A binding site that mixes exposed hydrophobic side chains with acids and bases poses a double problem: a binder must cover the greasy surface without burying a charge that has no partner. The site here lies on the toxin YoeB from Candidatus Collierbacteria, and the binder is a 125-residue nanobody. Every structure and outcome below is a computational prediction, and none comes from an assay.

Target sequence: MFTILPIDPEVIDQAKKHNLSKKFQKCCDLIVTNIVHPSLNVELMKPKQLEIYSFRIDRKYRALFLYQDNKQAIEIVAITVHYH

Starting nanobody: QVQLVESGGGLVQAGGSLRLSCAASGRTSGVLFMGWFRQAPGKEREFVAAILVKRGRRYYADSVKGRFTISRDNAKNTVYLQMNSLKPEDTAVYYCAAFHLPYGGNDDPEFDNYWGQGTQVTVSS

Numbering runs sequentially along each chain, with no antibody scheme applied. Mutations are always in the binder, and target residues are labelled as such. The starting design is the first lead.

## Variant 1: R55K

Computationally, the binder carrying R55K binds comparably to the current lead. In CDR2, R55 packs against target D8 and forms salt bridges with target D8 and E75. Lysine keeps the packing and the bridge to E75, which suggests that a simpler cation serves this acidic patch about as well. R55 stays.

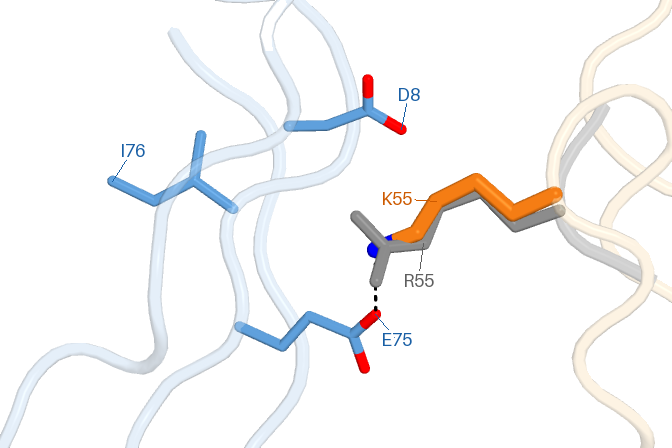
R55K beside target D8 and E75, with the old side chain in gray, the new one in orange and target residues in blue. The close-ups each come from a single predicted structure, whose polar contacts are dashed; only those that persist from model to model count as bonds in the text.

## Variant 2: G104R

The predicted outcome of G104R is no real change in binding. G104 in CDR3 only grazes target V81 through H84, and arginine finds no stable partner, perhaps because it points into solvent. Binder Y59 also loses its packing against target L66. The lead is unchanged.

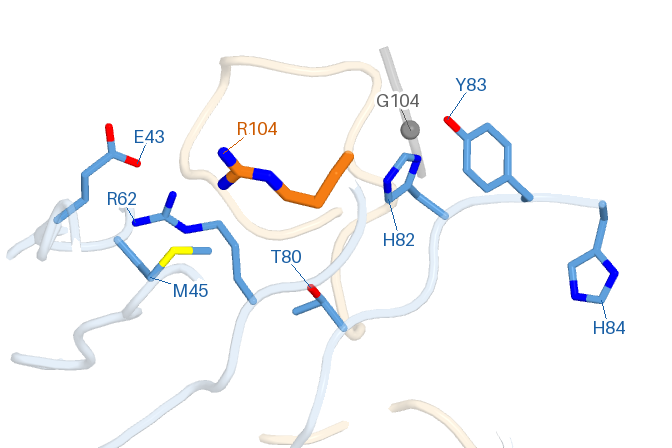
G104R with target R62, H82, Y83 and H84.

## Variant 3: P102Y+F111R

P102Y+F111R, both in CDR3, seems to hurt predicted binding and is dropped. In the lead, P102 brushes target M45, T80 and V81, while F111 rests against target M45, I52 and L64 and hydrogen-bonds backbone to backbone with target K46. The variant cannot be placed reliably on the target. A charge in that hydrophobic cluster is a plausible cause, but the two mutations cannot be separated.

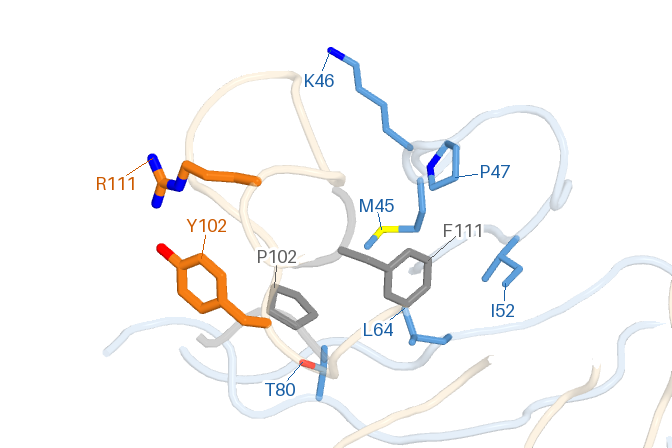
P102Y+F111R laid onto the earlier design's pose, with target M45, I52, L64 and T80.

## Variant 4: G105T

With G105T, modelled binding is on a par with the current lead. This CDR3 glycine skims target H82, Y83 and H84, whereas threonine skims only Y83. Binder D108 gains a salt bridge to target K46 and F111 packs against the same lysine, but Y59 leaves target L66. The changes may offset each other, and G105 stays.

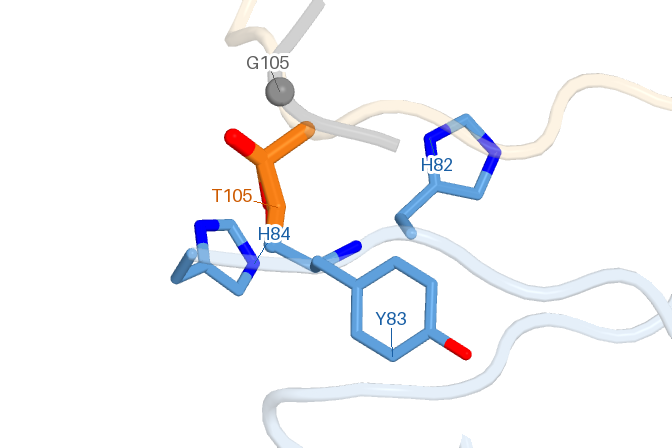
G105T near target H82, Y83 and H84.

## Variant 5: A50I

A50I yields no real change in predicted binding. The larger CDR2 side chain turns a glancing contact with target L50 into proper packing. Binder L101 and P102 settle against target T80 and Y83, while framework F47 loses target Q49. The added hydrophobic contact brings no net benefit, and A50I is not kept.

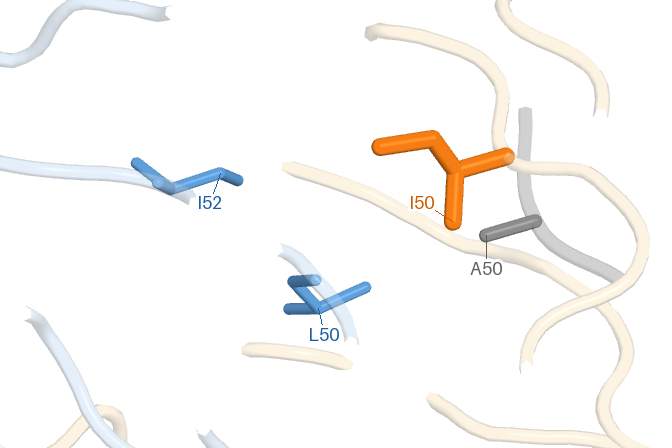
A50I with target L50 and I52.

## Variant 6: N106T

N106T seems not to matter for computed binding. Asparagine at this CDR3 position lightly touches target H82, and threonine lightly touches target Y83 instead. Neither side chain appears to contribute much, so the lead stands.

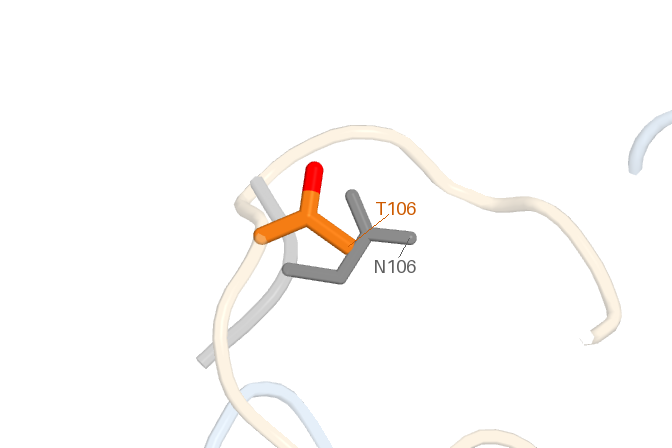
N106T, with no target residue close enough to be drawn.

## Variant 7: L52V

Computationally, L52V compares unfavorably with the current lead. L52 in CDR2 packs against target V77, but valine, a carbon shorter, only grazes target L66. Binder L32 and L101 pick up target A78 and T80, apparently without making up for it. Leucine's reach probably matters, and it is retained.

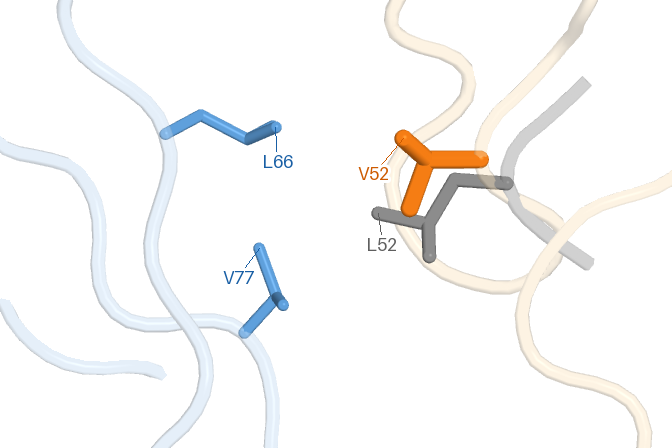
L52V with target L66 and V77.

## Variant 8: F33D

The predicted outcome of F33D is a large loss of binding. F33 in CDR1 lies against target I52, and with aspartate there the complex has no dependable pose. A carboxylate is costly to strip of water, and an isoleucine offers nothing in return, which likely explains the loss. F33 stays.

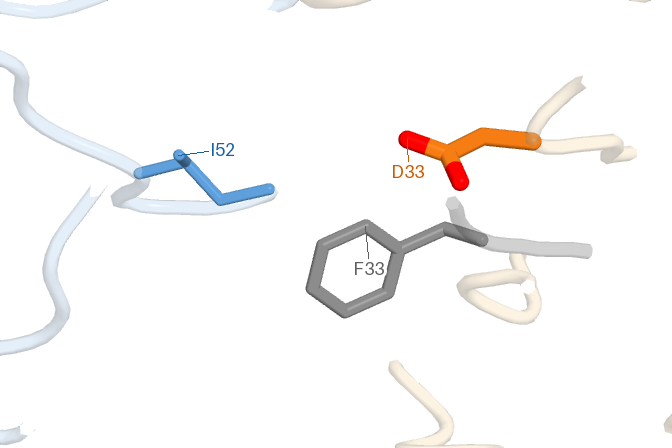
F33D beside target I52.

## Variant 9: Y59L+L101R

Y59L+L101R seems to make little difference to predicted binding. In CDR2, position 59 trades packing on target L66 for packing on target L50. In CDR3, L101 grazes target L64, A78 and T80, and arginine just as loosely meets target I79, T80 and V81. Framework F37 gains target P47. The separate effects are unknown, and neither mutation is kept.

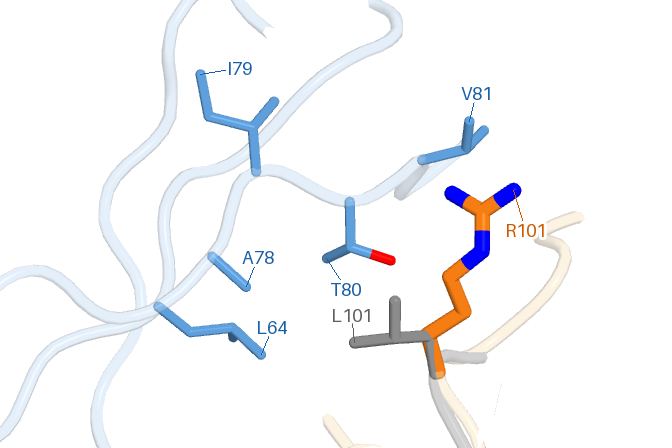
L101R with target L64, A78, I79, T80 and V81.

## Variant 10: P109M

The binder carrying P109M is modelled to bind about as well as the current lead. P109 in CDR3 packs against target E43 and M45 and shares a backbone hydrogen bond with target K46. Methionine preserves all of this and also reaches target R62 and H82. The extra contact may be offset by the loss of proline's rigidity. P109 stays.

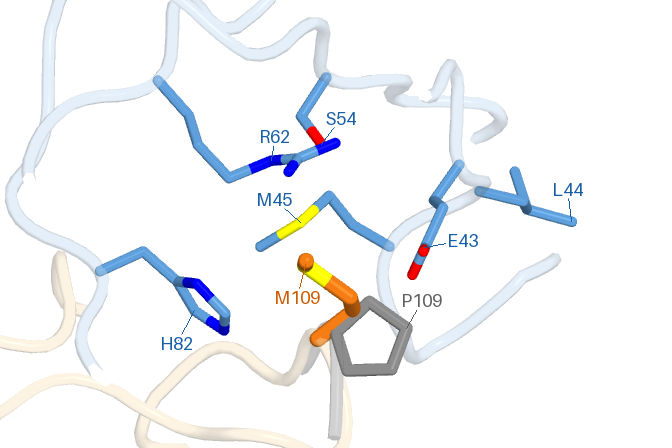
P109M with target E43, M45, R62 and H82.

## Variant 11: F33M

F33M leaves predicted binding essentially unchanged. Methionine keeps the CDR1 contact with target I52 and adds target L50. Set beside F33D, this suggests that the position needs hydrophobic bulk, though not necessarily a ring. The starting design remains the lead.

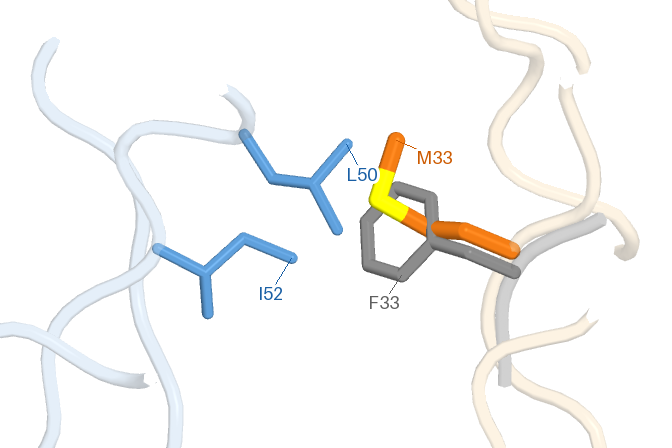
F33M with target L50 and I52.

## Variant 12: N113Y

N113Y seems to help predicted binding and becomes the current lead. N113 in CDR3 has no lasting target contact, and tyrosine only brushes target K46 and P47. More changes elsewhere: binder L101 and P102 pack against target T80 and Y83, and Y59 moves from target L66 to L50, while K54 and E110 lose their packing on target E10 and K46. Tyrosine may help seat the loop, but A50I produces similar CDR3 contacts without a gain, so contacts alone do not explain this result.

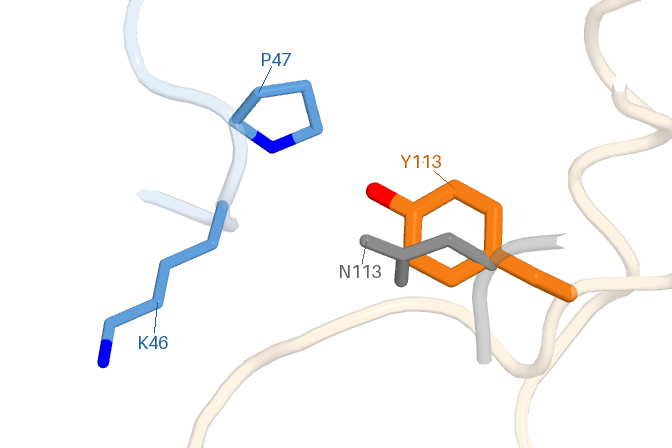
N113Y near target K46 and P47.

## Variant 13: P102N

Computationally, P102N binds less well than the current lead. Here the CDR3 proline packs against target T80 and Y83 and makes a backbone hydrogen bond to T80. Asparagine holds no steady contact, and the pose shifts. Binder L101 leaves target T80, N106 loses its backbone bond to target Y83, and K54 loses its salt bridge to target E10. New contacts, including binder D108 with target K60, fail to compensate. Proline probably sets the loop's shape, and it stays.

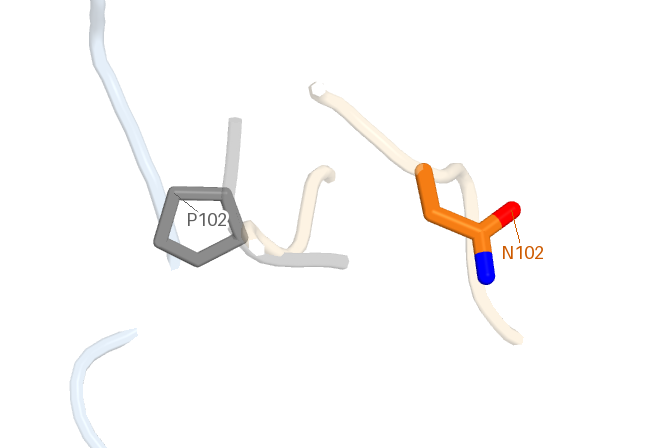
P102N, with the old binder laid onto the new pose and no target residue close enough to be drawn.

## Variant 14: G104E

The result of G104E is a large drop in predicted binding, and it is discarded. Glycine sits lightly against target V81, H82 and Y83, whereas glutamate only grazes target K60. Binder P102 loses its backbone bond to target T80, L101 leaves target A78, and CDR2 contacts rearrange. Arginine is tolerated here in the starting design, so size alone is an unlikely explanation. The negative charge, or the way CDR3 sits in this lead, may be responsible.

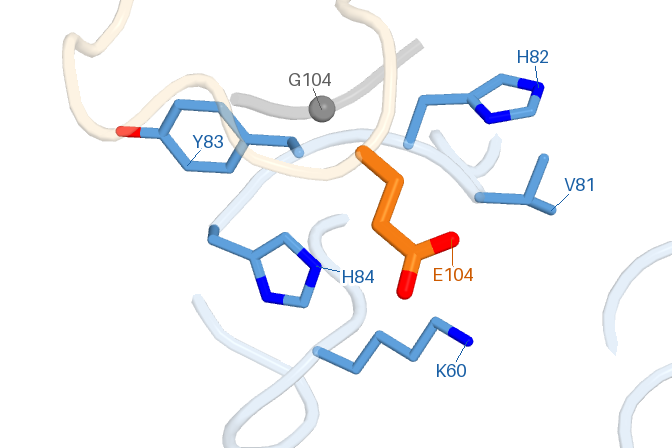
G104E with target K60, V81, H82 and Y83.

## Variant 15: D108T

D108T appears to weaken modelled binding. D108 in CDR3 packs against target K46 and forms a salt bridge with it, and threonine does neither. Binder F111 gains contact with that lysine, but P102, N106 and P109 all lose interactions with target Y83. The charge pair seems to brace the surrounding loop, and D108 is retained.

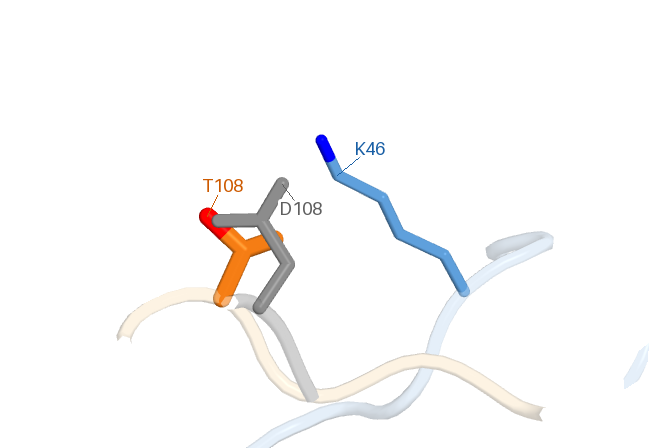
D108T beside target K46.

## Variant 16: D107S

With D107S, computed binding is comparable to the current lead. The backbone hydrogen bond from this CDR3 position to target H84 fades to a light touch. Unlike its neighbor D108, this aspartate appears dispensable. The lead does not change.

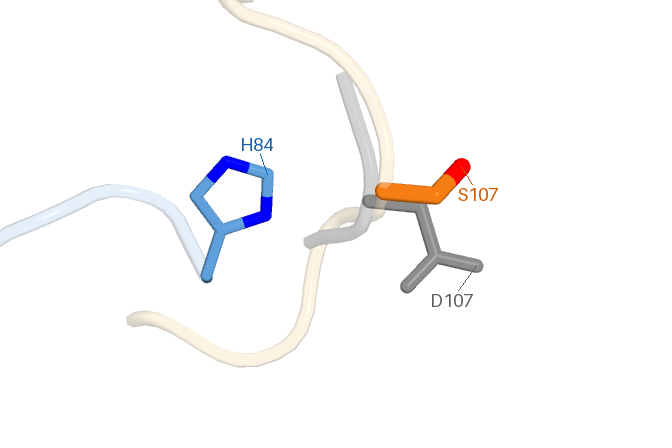
D107S near target H84.

## Variant 17: Y59N

The outcome of Y59N is a predicted gain in binding, making it the current lead. Tyrosine at this CDR2 position packs against target L50. Asparagine packs against target Q49 and L50 and hydrogen-bonds to the backbone of both. Binder R57 also gains a bond to the target L50 backbone, a salt bridge with target E51 and packing on target L66. The small amide probably satisfies exposed backbone groups, which the leucine in Y59L+L101R cannot do.

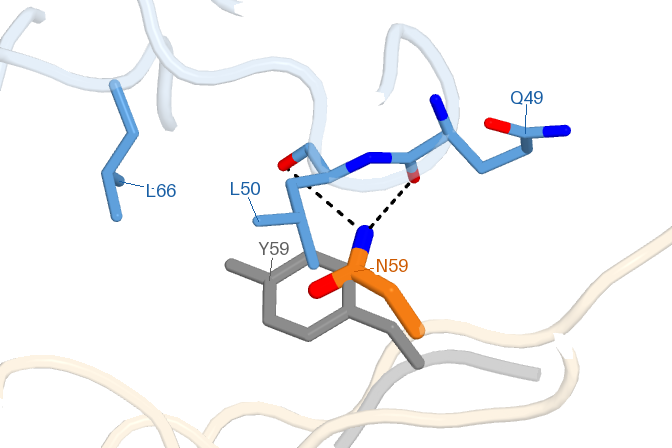
Y59N with target Q49, L50 and L66.

## Variant 18: F33Y+D107S

F33Y+D107S seems to improve predicted binding, and both mutations are carried forward. In CDR1, tyrosine packs against target L50 and I52 just as phenylalanine does. In CDR3, D107 grazes target Y83 and H84, and serine only H84. Binder R57 loses its bond to the target L50 backbone, and E110 its packing on target K46. These contacts do not explain the gain. D107S alone is neutral in the previous lead, which hints at F33Y, but that mutation is never tested by itself.

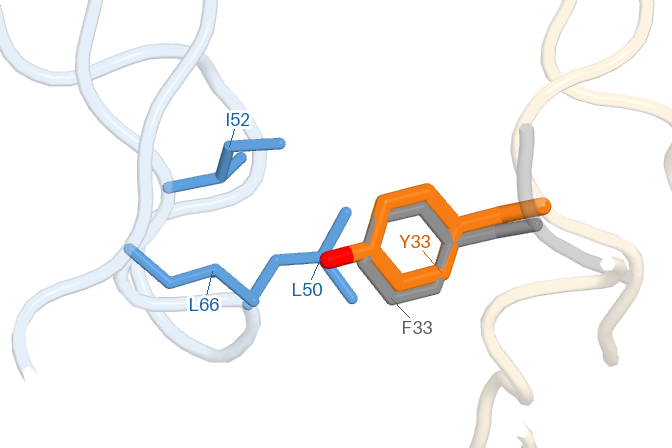
F33Y with target L50, I52 and L66.

## What the target asks of a binder

The best design overall carries F33Y+Y59N+D107S+N113Y. It is predicted to bind far better than the start, with a confidently modelled interface.

Final nanobody: QVQLVESGGGLVQAGGSLRLSCAASGRTSGVLYMGWFRQAPGKEREFVAAILVKRGRRNYADSVKGRFTISRDNAKNTVYLQMNSLKPEDTAVYYCAAFHLPYGGNSDPEFDYYWGQGTQVTVSS

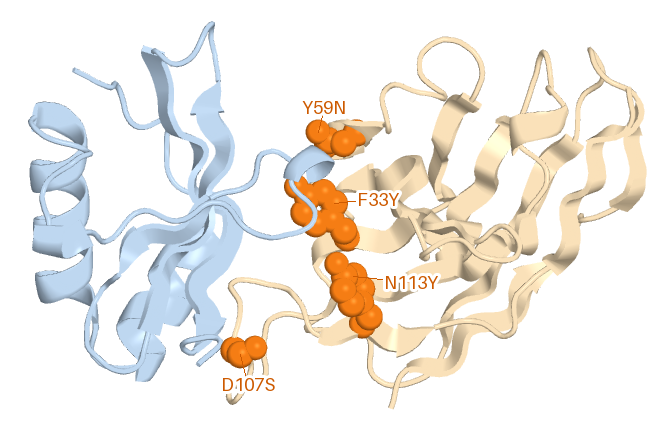
The whole final complex, with the target in pale blue, the binder in pale orange and side chains that differ from the start as orange spheres.

The predictions favor hydrophobic cover for target M45, P47, L50, I52 and L64, supplied by binder Y33, F47, F99 and F111. Position 33 accepts an aromatic ring or methionine. At the edge of this patch, asparagine at binder 59 suits the backbone of target Q49 and L50. Leucine is preferred to valine at binder 52, although L32 is what packs against target V77 in the final model.

Around that core, the models pair binder K54 with target E10, R55 with target D8 and E75, and D108 with target K46, while R57 hydrogen-bonds to target Q68. They favor a CDR3 with proline at 102 and tyrosine at 113, with L101 and P102 against target T80 and backbone bonds to target K46 and Y83. Binder positions 105, 106, 107 and 109 tolerate the substitutions tried.

The predictions argue against aspartate at binder 33, glutamate at 104, asparagine at 102, removing the acid at 108, and the combination P102Y+F111R. They also give little reward for added packing alone, as A50I and P109M show.